Side-chain replacements in an antibody Fv against a MerR-type domain

The starting design is an antibody Fv modelled against a bacterial HTH MerR-type domain-containing protein. Its VH loops sit on a helical surface of the target, while VL reaches a loop between two strands.

Target sequence: MKIDLENSNRLYYSIKEVATHFGVNESLLRFWETEFNIINPRKTDGGARQYTKKNIEDIAVVYHLVKEKGLTLEGARQTLKQRKDEETRKVQVIQKLEQIKKELEDLEREFDSSFD

Starting design: VH: EVQLQQSGAELVKAGASVKLSCPASGLDFEDYDSHWVKQRPEQGLEWIGRIFPSFRATKFDPKFQGKATITADTSSNTAYLQLSSLTSEDTAVYYCARDSDDGNYYWGQGTTLTVSS VL: DIQMTQSSSSFSVSLGDRVTITCKATEDISSALAWYQQKPGSAPRLLISGASTLQTGVPSRFSGSGSGKDYTLSITSLQTEDVATYYCQQDKKGSLTFGGGTKLEIK

Backbone model:
């Protein structure tokens, strides 16, 4: 049964539920955990994996790259690294734009106070 | 039922190579880790390495780098361990172990390798 | 590279004893730990998975506990069939690392 990530209030999913969601073996999920750093679910005291929504989204990217696009494990790792670099660049640009906005707001206030 | 039927005992001369096999039945092969473990006489268990067959992805204990090669044949559901440049230190029982959906391992019966001078 | 250390290589025990075998990892293995029993001439038999989960067919006198780096196998009321060598094993990060084993011997 597929997990409805958009409409679920659940914090954690079991490895069985995630494996069923992707139509893969649980052993494949454990294997990908060893091969991809972004897949890092927390574990209970008894060692059972607890997958968050973010974990499942990261697995979905790996699934797409490896199972659908047919990339090698290393090719998938390199693609994930490139995507992370692009996202980092976007955050840096947004932070710079927010800084510019704040500087313009400060200048506007300074300008307004100058006329009185 | 899941069974791992390892190949039979081997007697091999020092300096030669040997290839041990671990065919599996009752279990899908290609999306499960297959491990090899060494046990010298009256010694503990030593992990050699593993393969994930669908990706042919291997990993080895550093002690076995250059000594061991692990391969798999998905059409026959068989994992293989090849040992090169055999010495008396390679005399041991070699177990294969396979991952499962519940996270436990199924073990083969072991293959005894004796290296003669 | 995770190393597993069992504190004793052998114990001399009496029937009915409570036996405790400890296992220490060099780093946190998050309960990715199994306990195996091995008798001469046989492959290892899984007793405990996930540090504390008792396997089907294993007597309830066996139990496992621990977390992080430190784990324990306990046998209450030791029986003659429990005379064997016991190994801890971790599988975090896709490798299998075994402790050195603890052999139980009857006094």
């Amino acid at each position: 049964m597929k997990i409805d990530l958009e409409n679920s209030n659940r914090l954690y999913y079991s490895i069985k539920e995630v494996a069923t969601h992707f139509g893969v073996n649980e052993s494949l999920l454990r294997f990908w955990e060893t091969e991809f750093n972004i897949i890092n679910p927390r574990k209970t005291d008894g060692g059972a994996r607890q997958y968050t929504k973010k974990n499942i989204e990261d697995i979905a990217v790996v699934y797409h790259l490896v199972k659908e696009k047919g990339l090698t494990l290393e090719g998938a790792r390199q693609t994930l690294k490139q995507r992370k670099d692009e996202e980092t660049r976007k955050v840096q640009v947004i932070q710079k734009l927010e800084q510019i906005k704040k500087e313009l707001e400060d200048l506007e206030r300074e300008f307004d106070s100058s006329f009185d | 039922e899941v069974q791992l039927q390892q190949s039979g005992a081997e007697l091999v001369k020092a300096g030669a190579s040997v290839k041990l096999s671990c065919p599996a039945s009752g279990l899908d092969f290609e999306d499960y880790d297959s491990h090899w473990v060494k046990q010298r006489p009256e010694q503990g268990l030593e992990w050699i390495g593993r393969i994930f067959p669908s990706f042919r992805a291997t990993k080895f204990d550093p002690k076995f780098q250059g000594k061991a090669t692990i391969t798999a044949d998905t059409s026959s559901n068989t994992a293989y361990l090849q040992l090169s440049s055999l010495t008396s230190e390679d005399t041991a029982v070699y177990y294969c172990a396979r991952d499962s959906d519940d996270g436990n391992y199924y073990w083969g019966q072991g293959t005894t390798l004796t290296v003669s001078s | 590279d995770i190393q597993m250390t069992q504190s004793s290589s052998s114990f001399s025990v009496s029937l009915g004893d409570r036996v405790t075998i400890t296992c220490k990892a060099t780093e946190d293995i998050s309960s990715a730990l199994a306990w195996y029993q091995q008798k001469p001439g046989s492959a290892p038999r899984l007793l405990i998975s996930g540090a504390s989960t008792l396997q089907t067919g294993v007597p309830s006198r066996f139990s496992g506990s621990g977390s992080g780096k430190d784990y324990t196998l306990s046998i209450t009321s030791l029986q003659t069939e429990d005379v064997a060598t016991y190994y801890c094993q971790q599988d975090k990060k896709g490798s299998l690392t075994f402790g050195g084993g603890t052999k139980l011997e009857i006094k």

Numbering is sequential along each chain, and binder residues are marked VH or VL. All structures and binding effects here come from computation, not experiment.

VH Phe52 and Phe55 cover target Leu28 and Phe31, with VH Phe55 extending to target Val66 and Leu73. VH Arg50 and Ala57 also rest against target Phe31. Salt bridges join VH Arg50 to target Glu35 and VH Asp99 to target Arg30. VH Tyr32 lies against target Ser27, and hydrogen bonds run from the VH Asp31 backbone to target Ser27, from the VH Ser100 backbone to target Arg30, and from VL Ser31 to the backbone of target Asp45.

Each variant is made from, and compared with, the best design so far, called the incumbent.

1. What does VH Asp31Glu do to binding? Result: It is predicted to weaken binding greatly, and the starting design stays. Aspartate hydrogen-bonds through its backbone to target Ser27, whereas the glutamate variant cannot be placed reliably. Since charge is conserved, side-chain length or shape may matter, though the contacts cannot confirm this.

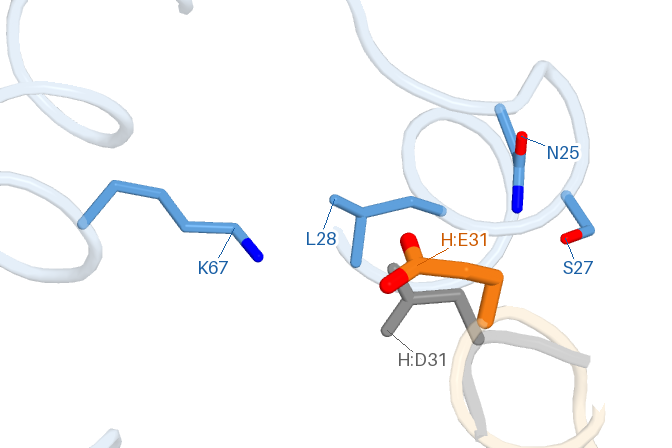
VH Asp31Glu laid onto the earlier pose, with the old side chain gray, the new one orange, and target Asn25, Ser27, Leu28 and Lys67 blue. Only one of the repeated predictions is pictured each time, with dashes for its possible hydrogen bonds; the text goes by what most predictions agree on, which may be fewer bonds.

2. How does VL Gly50Arg fare? Result: The replacement is computed to be favorable and enters the incumbent. Both glycine and arginine at this CDR-L2 position only graze target Gly46, so the contacts do not explain the gain.

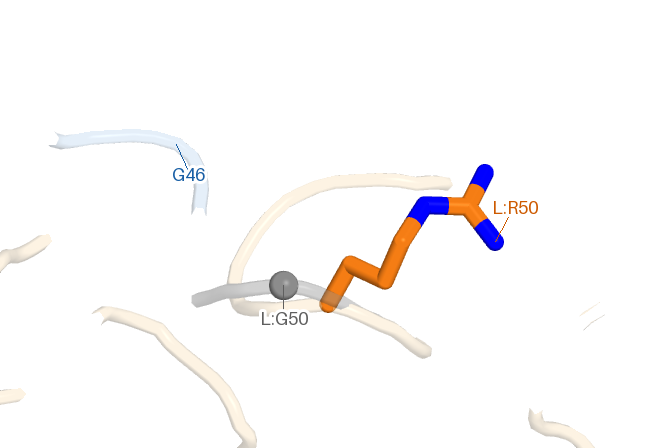
VL Gly50Arg beside target Gly46.

3. What follows from VH Asp102Glu? Result: Predicted binding weakens sharply, and the incumbent stands. Neither acid holds a steady contact with the target. An indirect effect on the shape of CDR-H3 is possible.

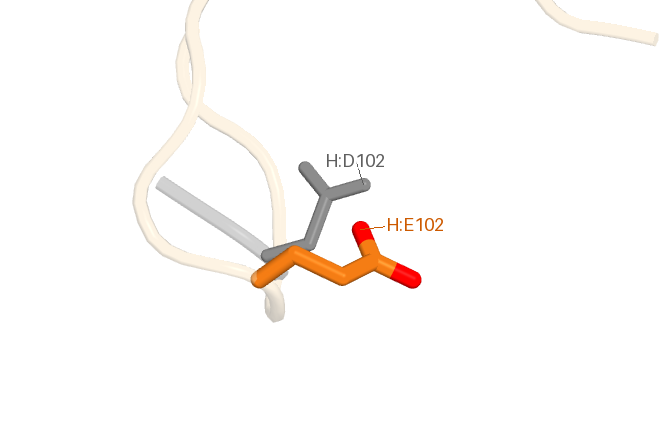
VH Asp102Glu, with no target residue near enough to be drawn.

4. How does VL Arg50His compare? Result: It is computed to be unfavorable, so arginine stays. Histidine brushes target Gly46 just as arginine does, and VH Tyr32 gains contact with target Asn25. Neither observation accounts for the preference for the longer, more reliably charged side chain.

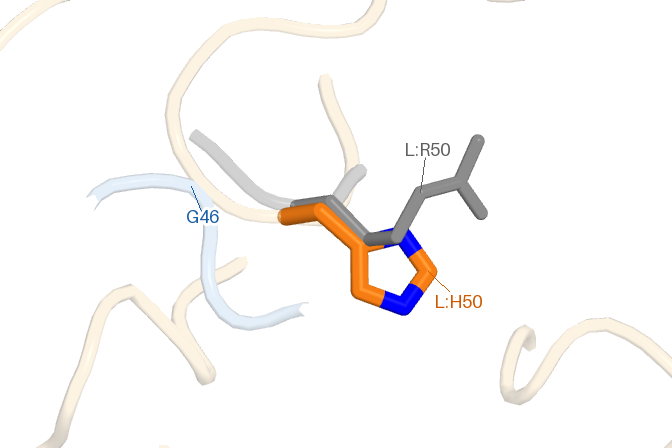
VL Arg50His beside target Gly46.

5. What is the effect of VH Ser100Gly + VL Lys93Glu? Result: The pair is predicted to weaken binding and is dropped. VH position 100 keeps its backbone hydrogen bond to target Arg30, VL position 93 stays at the fringe of target Thr34, and VH Asp99 gains a hydrogen bond to target Ser27. A more flexible CDR-H3 or the charge reversal in CDR-L3 could be responsible, but the two cannot be separated.

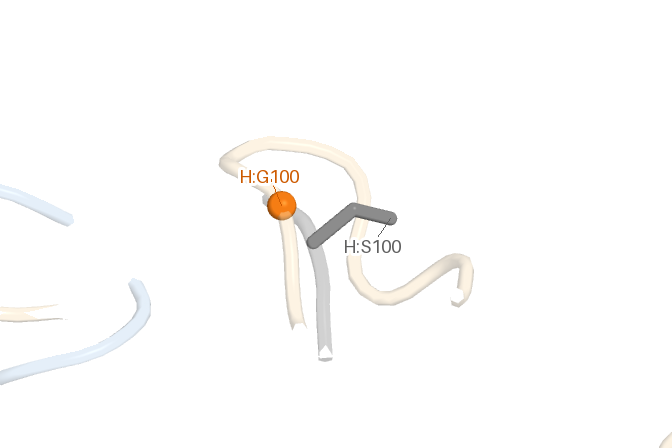
VH Ser100Gly, with no target residue within drawing range.

6. What happens with VH Asp31Ser? Result: It is computed to be strongly unfavorable, and aspartate remains. The incumbent has a backbone hydrogen bond from here to target Ser27, while the variant has no dependable pose. Both a longer acid and a shorter polar residue do poorly, which suggests that side-chain geometry helps to position CDR-H1.

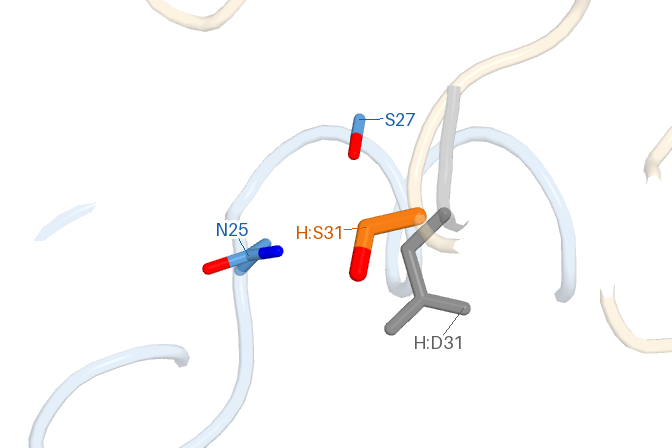
VH Asp31Ser laid onto the earlier pose, near target Asn25 and Ser27.

7. Does VL Ala32Glu alter binding? Result: Predicted binding is essentially unchanged, and the incumbent is retained. Alanine at this CDR-L1 site has no lasting target contact, whereas glutamate lies along target Lys43 and forms salt bridges with it and target Arg49. It also approaches target Glu33, and that repulsion, with the cost of stripping water from the charges, may offset the attraction.

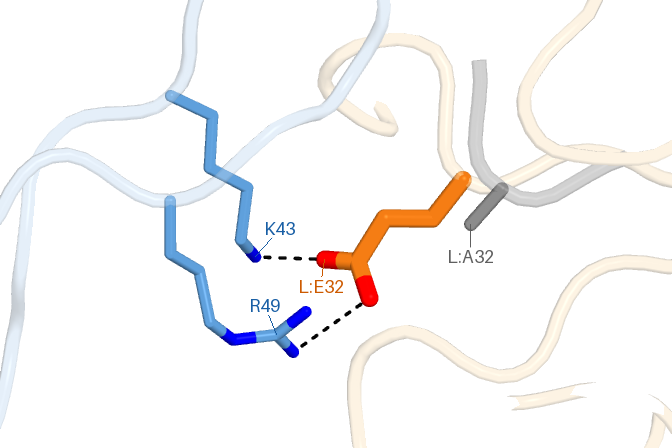
VL Ala32Glu with target Lys43 and Arg49.

8. What does VH Asp33Phe bring? Result: It is predicted to strengthen binding, and this variant becomes the incumbent. Aspartate at this CDR-H1 position scarcely reaches target Phe31, while phenylalanine packs against it. An aromatic ring plausibly suits that nonpolar surface better than a carboxylate does. Nearby, VH Tyr32 gains contact with target Asn25, and target Ser27 gains packing from VH Phe52 and a hydrogen bond from VH Asp99.

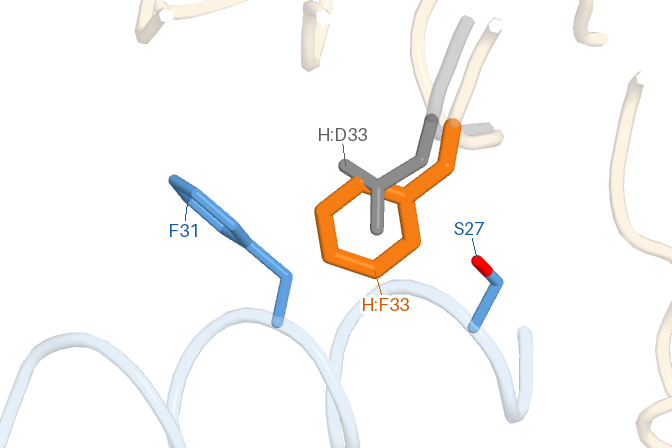
VH Asp33Phe with target Ser27 and Phe31.

9. How does the design respond to VH Asp99His? Result: Binding is predicted to weaken greatly, so aspartate is kept. This CDR-H3 acid forms a salt bridge with target Arg30 and a hydrogen bond with target Ser27, whereas histidine merely leans on the arginine. The VH Ser100 backbone bond to target Arg30 also disappears. A new bond from VH Asp101 to the backbone of target Ser27 apparently cannot compensate.

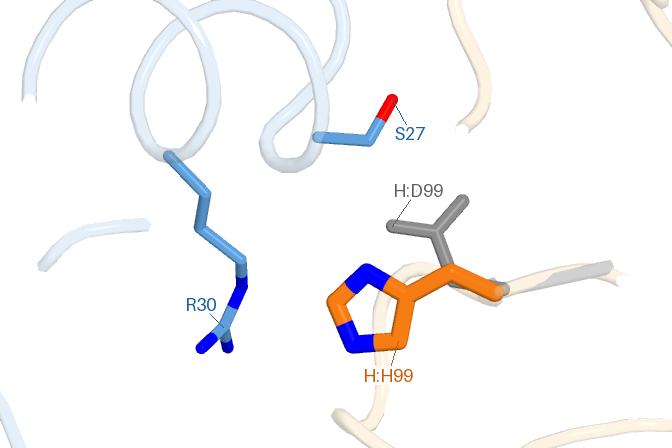
VH Asp99His with target Ser27 and Arg30.

10. What comes of VH Phe33Glu + VH Ser100Asp? Result: The combination is computed to be strongly unfavorable and is discarded. Glutamate only skims target Ser27 and Phe31, giving up the ring packing, although VH Arg50 gains contact with target Phe31. VH position 100 keeps its backbone bond to target Arg30. Losing the aromatic contact is a plausible cause, but neither replacement is isolated here.

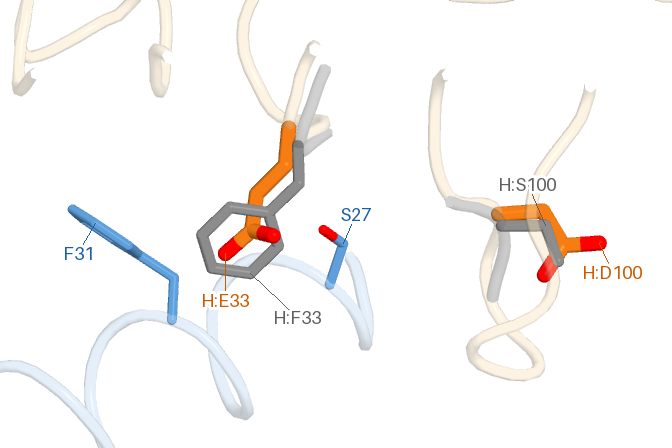
VH Phe33Glu + VH Ser100Asp with target Ser27 and Phe31.

11. Where does VH Tyr32Thr leave the design? Result: The change is computed to be about neutral, and tyrosine stays. Its ring lies against target Asn25 and Ser27, while threonine makes only marginal contact with the latter. VH Asp28 now packs against and hydrogen-bonds to target Asn25, which may make up the difference.

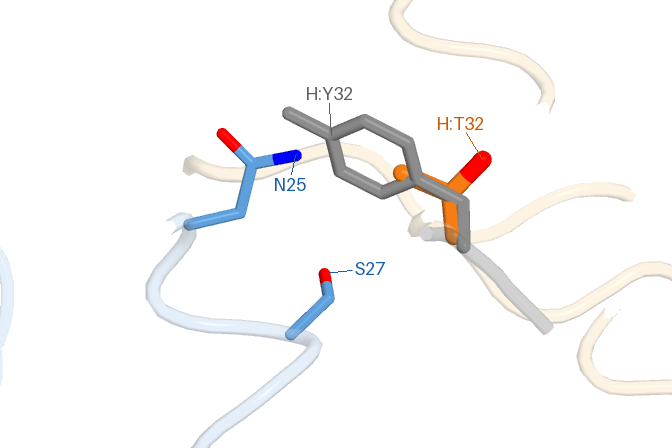
VH Tyr32Thr with target Asn25 and Ser27.

12. How does VH Ser100Asp + VL Ala32Glu fare? Result: Together they are predicted to strengthen binding, and both join the incumbent. Unlike alanine, VL Glu32 rests against target Lys43 and forms salt bridges with target Lys43 and Arg49, this time without the close approach to target Glu33. VH Asp100 preserves the backbone bond to target Arg30, while VH Asp102 comes near the like-charged target Glu26. The salt bridges may help, but VL Ala32Glu alone is neutral in the earlier background of variant 7, so the credit belongs to the pair.

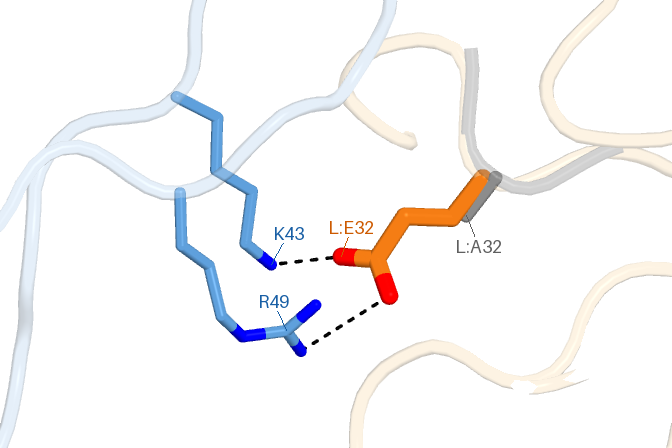
VL Ala32Glu near target Lys43 and Arg49.

13. What is the effect of VH Asp31Asn? Result: Predicted binding holds level, and the incumbent is unchanged. Aspartate by now lies against target Asn25. Asparagine makes a backbone hydrogen bond to that residue, and VH Asp28 gains a hydrogen bond to it too. Asparagine closely matches aspartate in size, so shape may matter more than charge, although variants 1 and 6 arise from earlier incumbents.

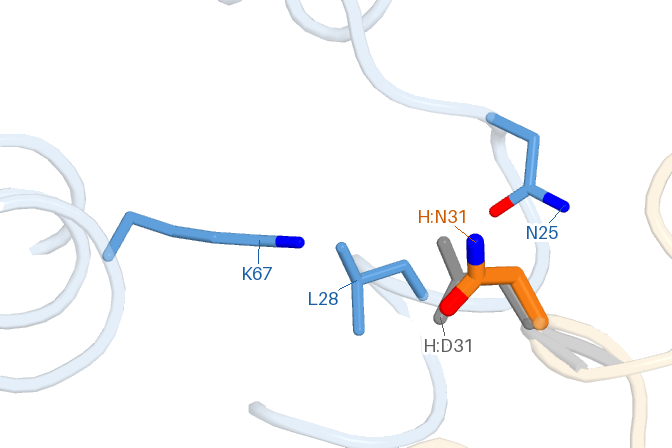
VH Asp31Asn with target Asn25, Leu28 and Lys67.

14. What does VL Ser31Ile do? Result: It is computed to be highly unfavorable, and serine remains. Serine hydrogen-bonds to the backbone of target Asp45 and sits against target Gly46. Isoleucine touches target Gly46 and Gly47 but has no hydroxyl to make that bond, and VL Ser30 and Glu32 lose their packing against target Lys43. This loop seems to suit a small polar partner.

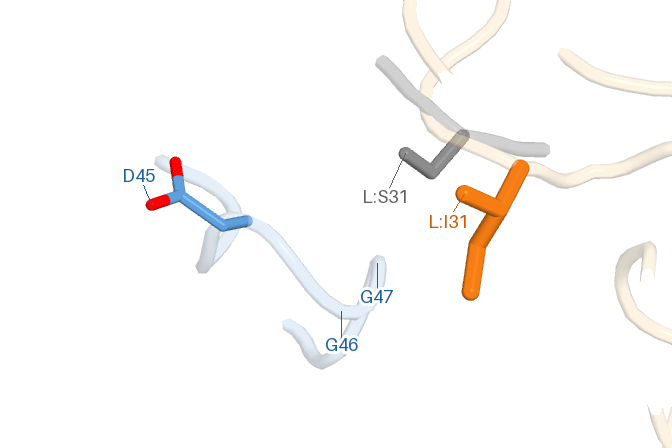
VL Ser31Ile with target Asp45, Gly46 and Gly47.

15. How does VH Ala57Ser compare? Result: No appreciable change in binding is predicted, so alanine stays. Both residues at this CDR-H2 position rest against target Phe31, suggesting that there is room for a hydroxyl but little to gain from it.

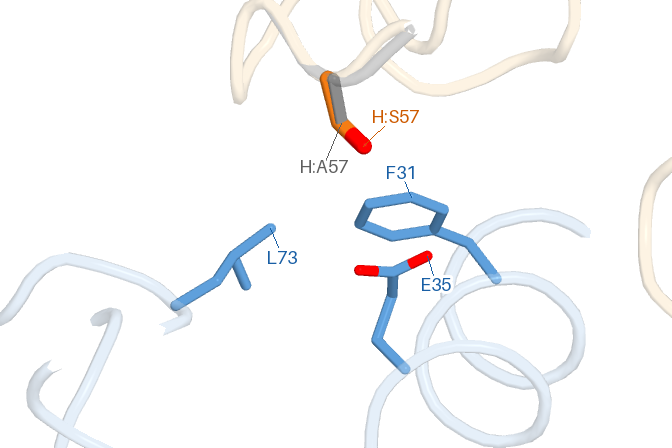
VH Ala57Ser with target Phe31, Glu35 and Leu73.

16. What happens with VH Tyr32Val + VL Gly94Ala? Result: Much weaker binding is predicted, and neither replacement is kept. Valine only brushes target Asn25 and Ser27, where tyrosine packs, and alanine in CDR-L3 loses glycine's faint contact with target Thr34. The salt bridge from VH Arg50 to target Glu35 goes, as do the hydrogen bonds from VH Asp99 to target Ser27 and VH Asp100 to target Arg30. VH Asp101 instead engages target Asn25 and the backbone of target Glu26. This suggests a wider shift of the interface, which either replacement could cause.

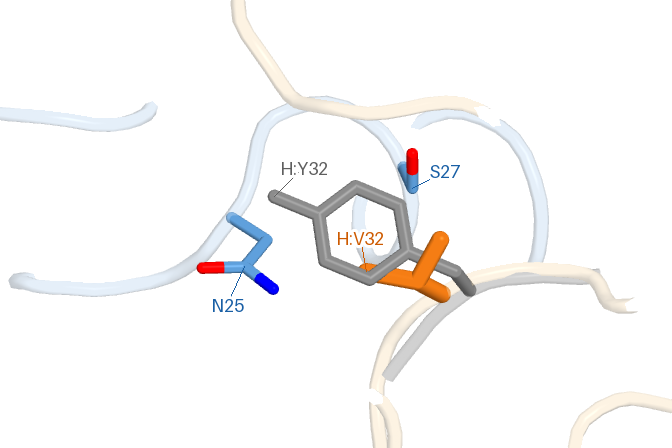
VH Tyr32Val with target Asn25 and Ser27.

17. Does VH Asp99Gly alter binding? Result: It is computed to be unfavorable, and the incumbent stands. Glycine gives up the salt bridge to target Arg30 and the hydrogen bond to target Ser27. VH Asp100 also loses its bond to target Arg30, and VL Glu32 its packing against target Lys43. New hydrogen bonds link VH Asp31 and Asp101 to target Ser27 and VL Ser30 to target Gly47, and VH Asp102 no longer crowds target Glu26. These adjustments may soften the loss of the acid.

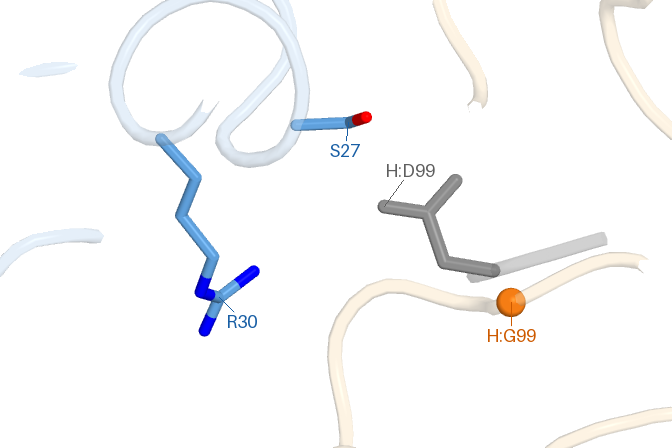
VH Asp99Gly with target Ser27 and Arg30.

18. What follows from VL Ser31Pro? Result: The replacement is predicted to weaken binding greatly and is set aside. Like isoleucine, proline meets target Gly46 and Gly47 but loses the hydrogen bond to the backbone of target Asp45. VL Ser30 and Glu32 again stop packing against target Lys43. The shared pattern points to a role for serine's hydroxyl and small size.

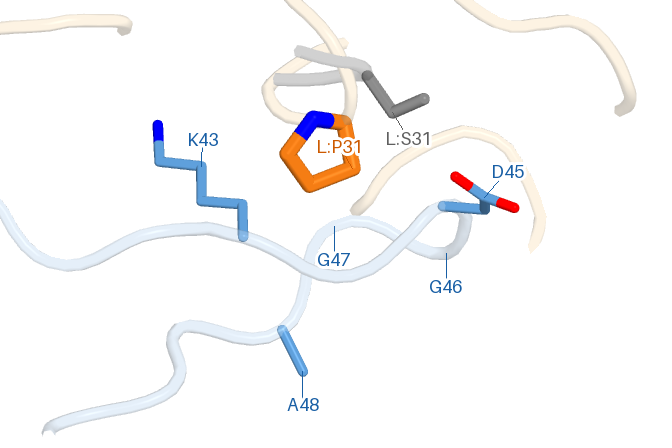
VL Ser31Pro with target Lys43, Asp45, Gly46, Gly47 and Ala48.

The best design overall is variant 12, which carries VH Asp33Phe + VH Ser100Asp + VL Ala32Glu + VL Gly50Arg. It is predicted to bind far more strongly than the starting design, and its interface is modelled with confidence.

Final design: VH: EVQLQQSGAELVKAGASVKLSCPASGLDFEDYFSHWVKQRPEQGLEWIGRIFPSFRATKFDPKFQGKATITADTSSNTAYLQLSSLTSEDTAVYYCARDDDDGNYYWGQGTTLTVSS VL: DIQMTQSSSSFSVSLGDRVTITCKATEDISSELAWYQQKPGSAPRLLISRASTLQTGVPSRFSGSGSGKDYTLSITSLQTEDVATYYCQQDKKGSLTFGGGTKLEIK

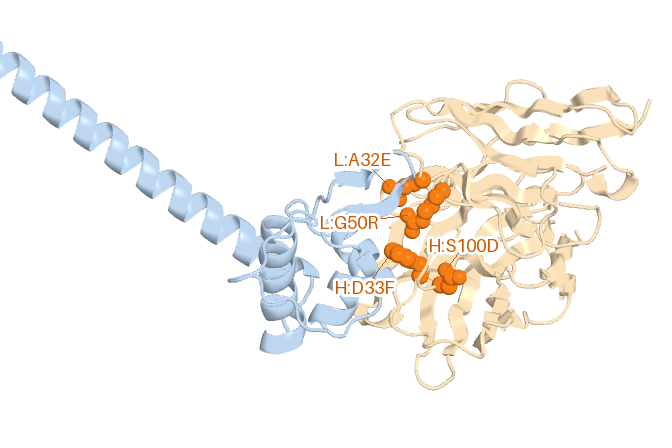
The final complex, with the target pale blue, the binder pale orange and the side chains that differ from the start as orange spheres.

What does this target want from a binder? The predictions favor aromatic cover for target Phe31 and its nonpolar neighbors Leu28, Trp32, Val66 and Leu73. VH Phe33, Phe52 and Phe55 together supply it, alongside a small alanine or serine at VH 57.

Around that patch, they favor complementary charges: VH Asp99 for target Arg30, VH Arg50 for target Glu35, and VL Glu32, in company with VH Asp100, for target Lys43 and Arg49. The case for VH Arg50, Phe52 and Phe55 rests on modelled contacts alone. The predictions also favor serine at VL 31 for the backbone of target Asp45, and aspartate or asparagine at VH 31. VH 32 accepts tyrosine or threonine, while VL Arg50 and VH Asp102 are preferred for reasons the contacts leave unclear.

They argue against an acid at VH 33, removing the acid at VH 99, nonpolar residues at VL 31, and glutamate or serine at VH 31. Even lengthening aspartate to glutamate can be costly, as it is computed to be at both VH 31 and VH 102.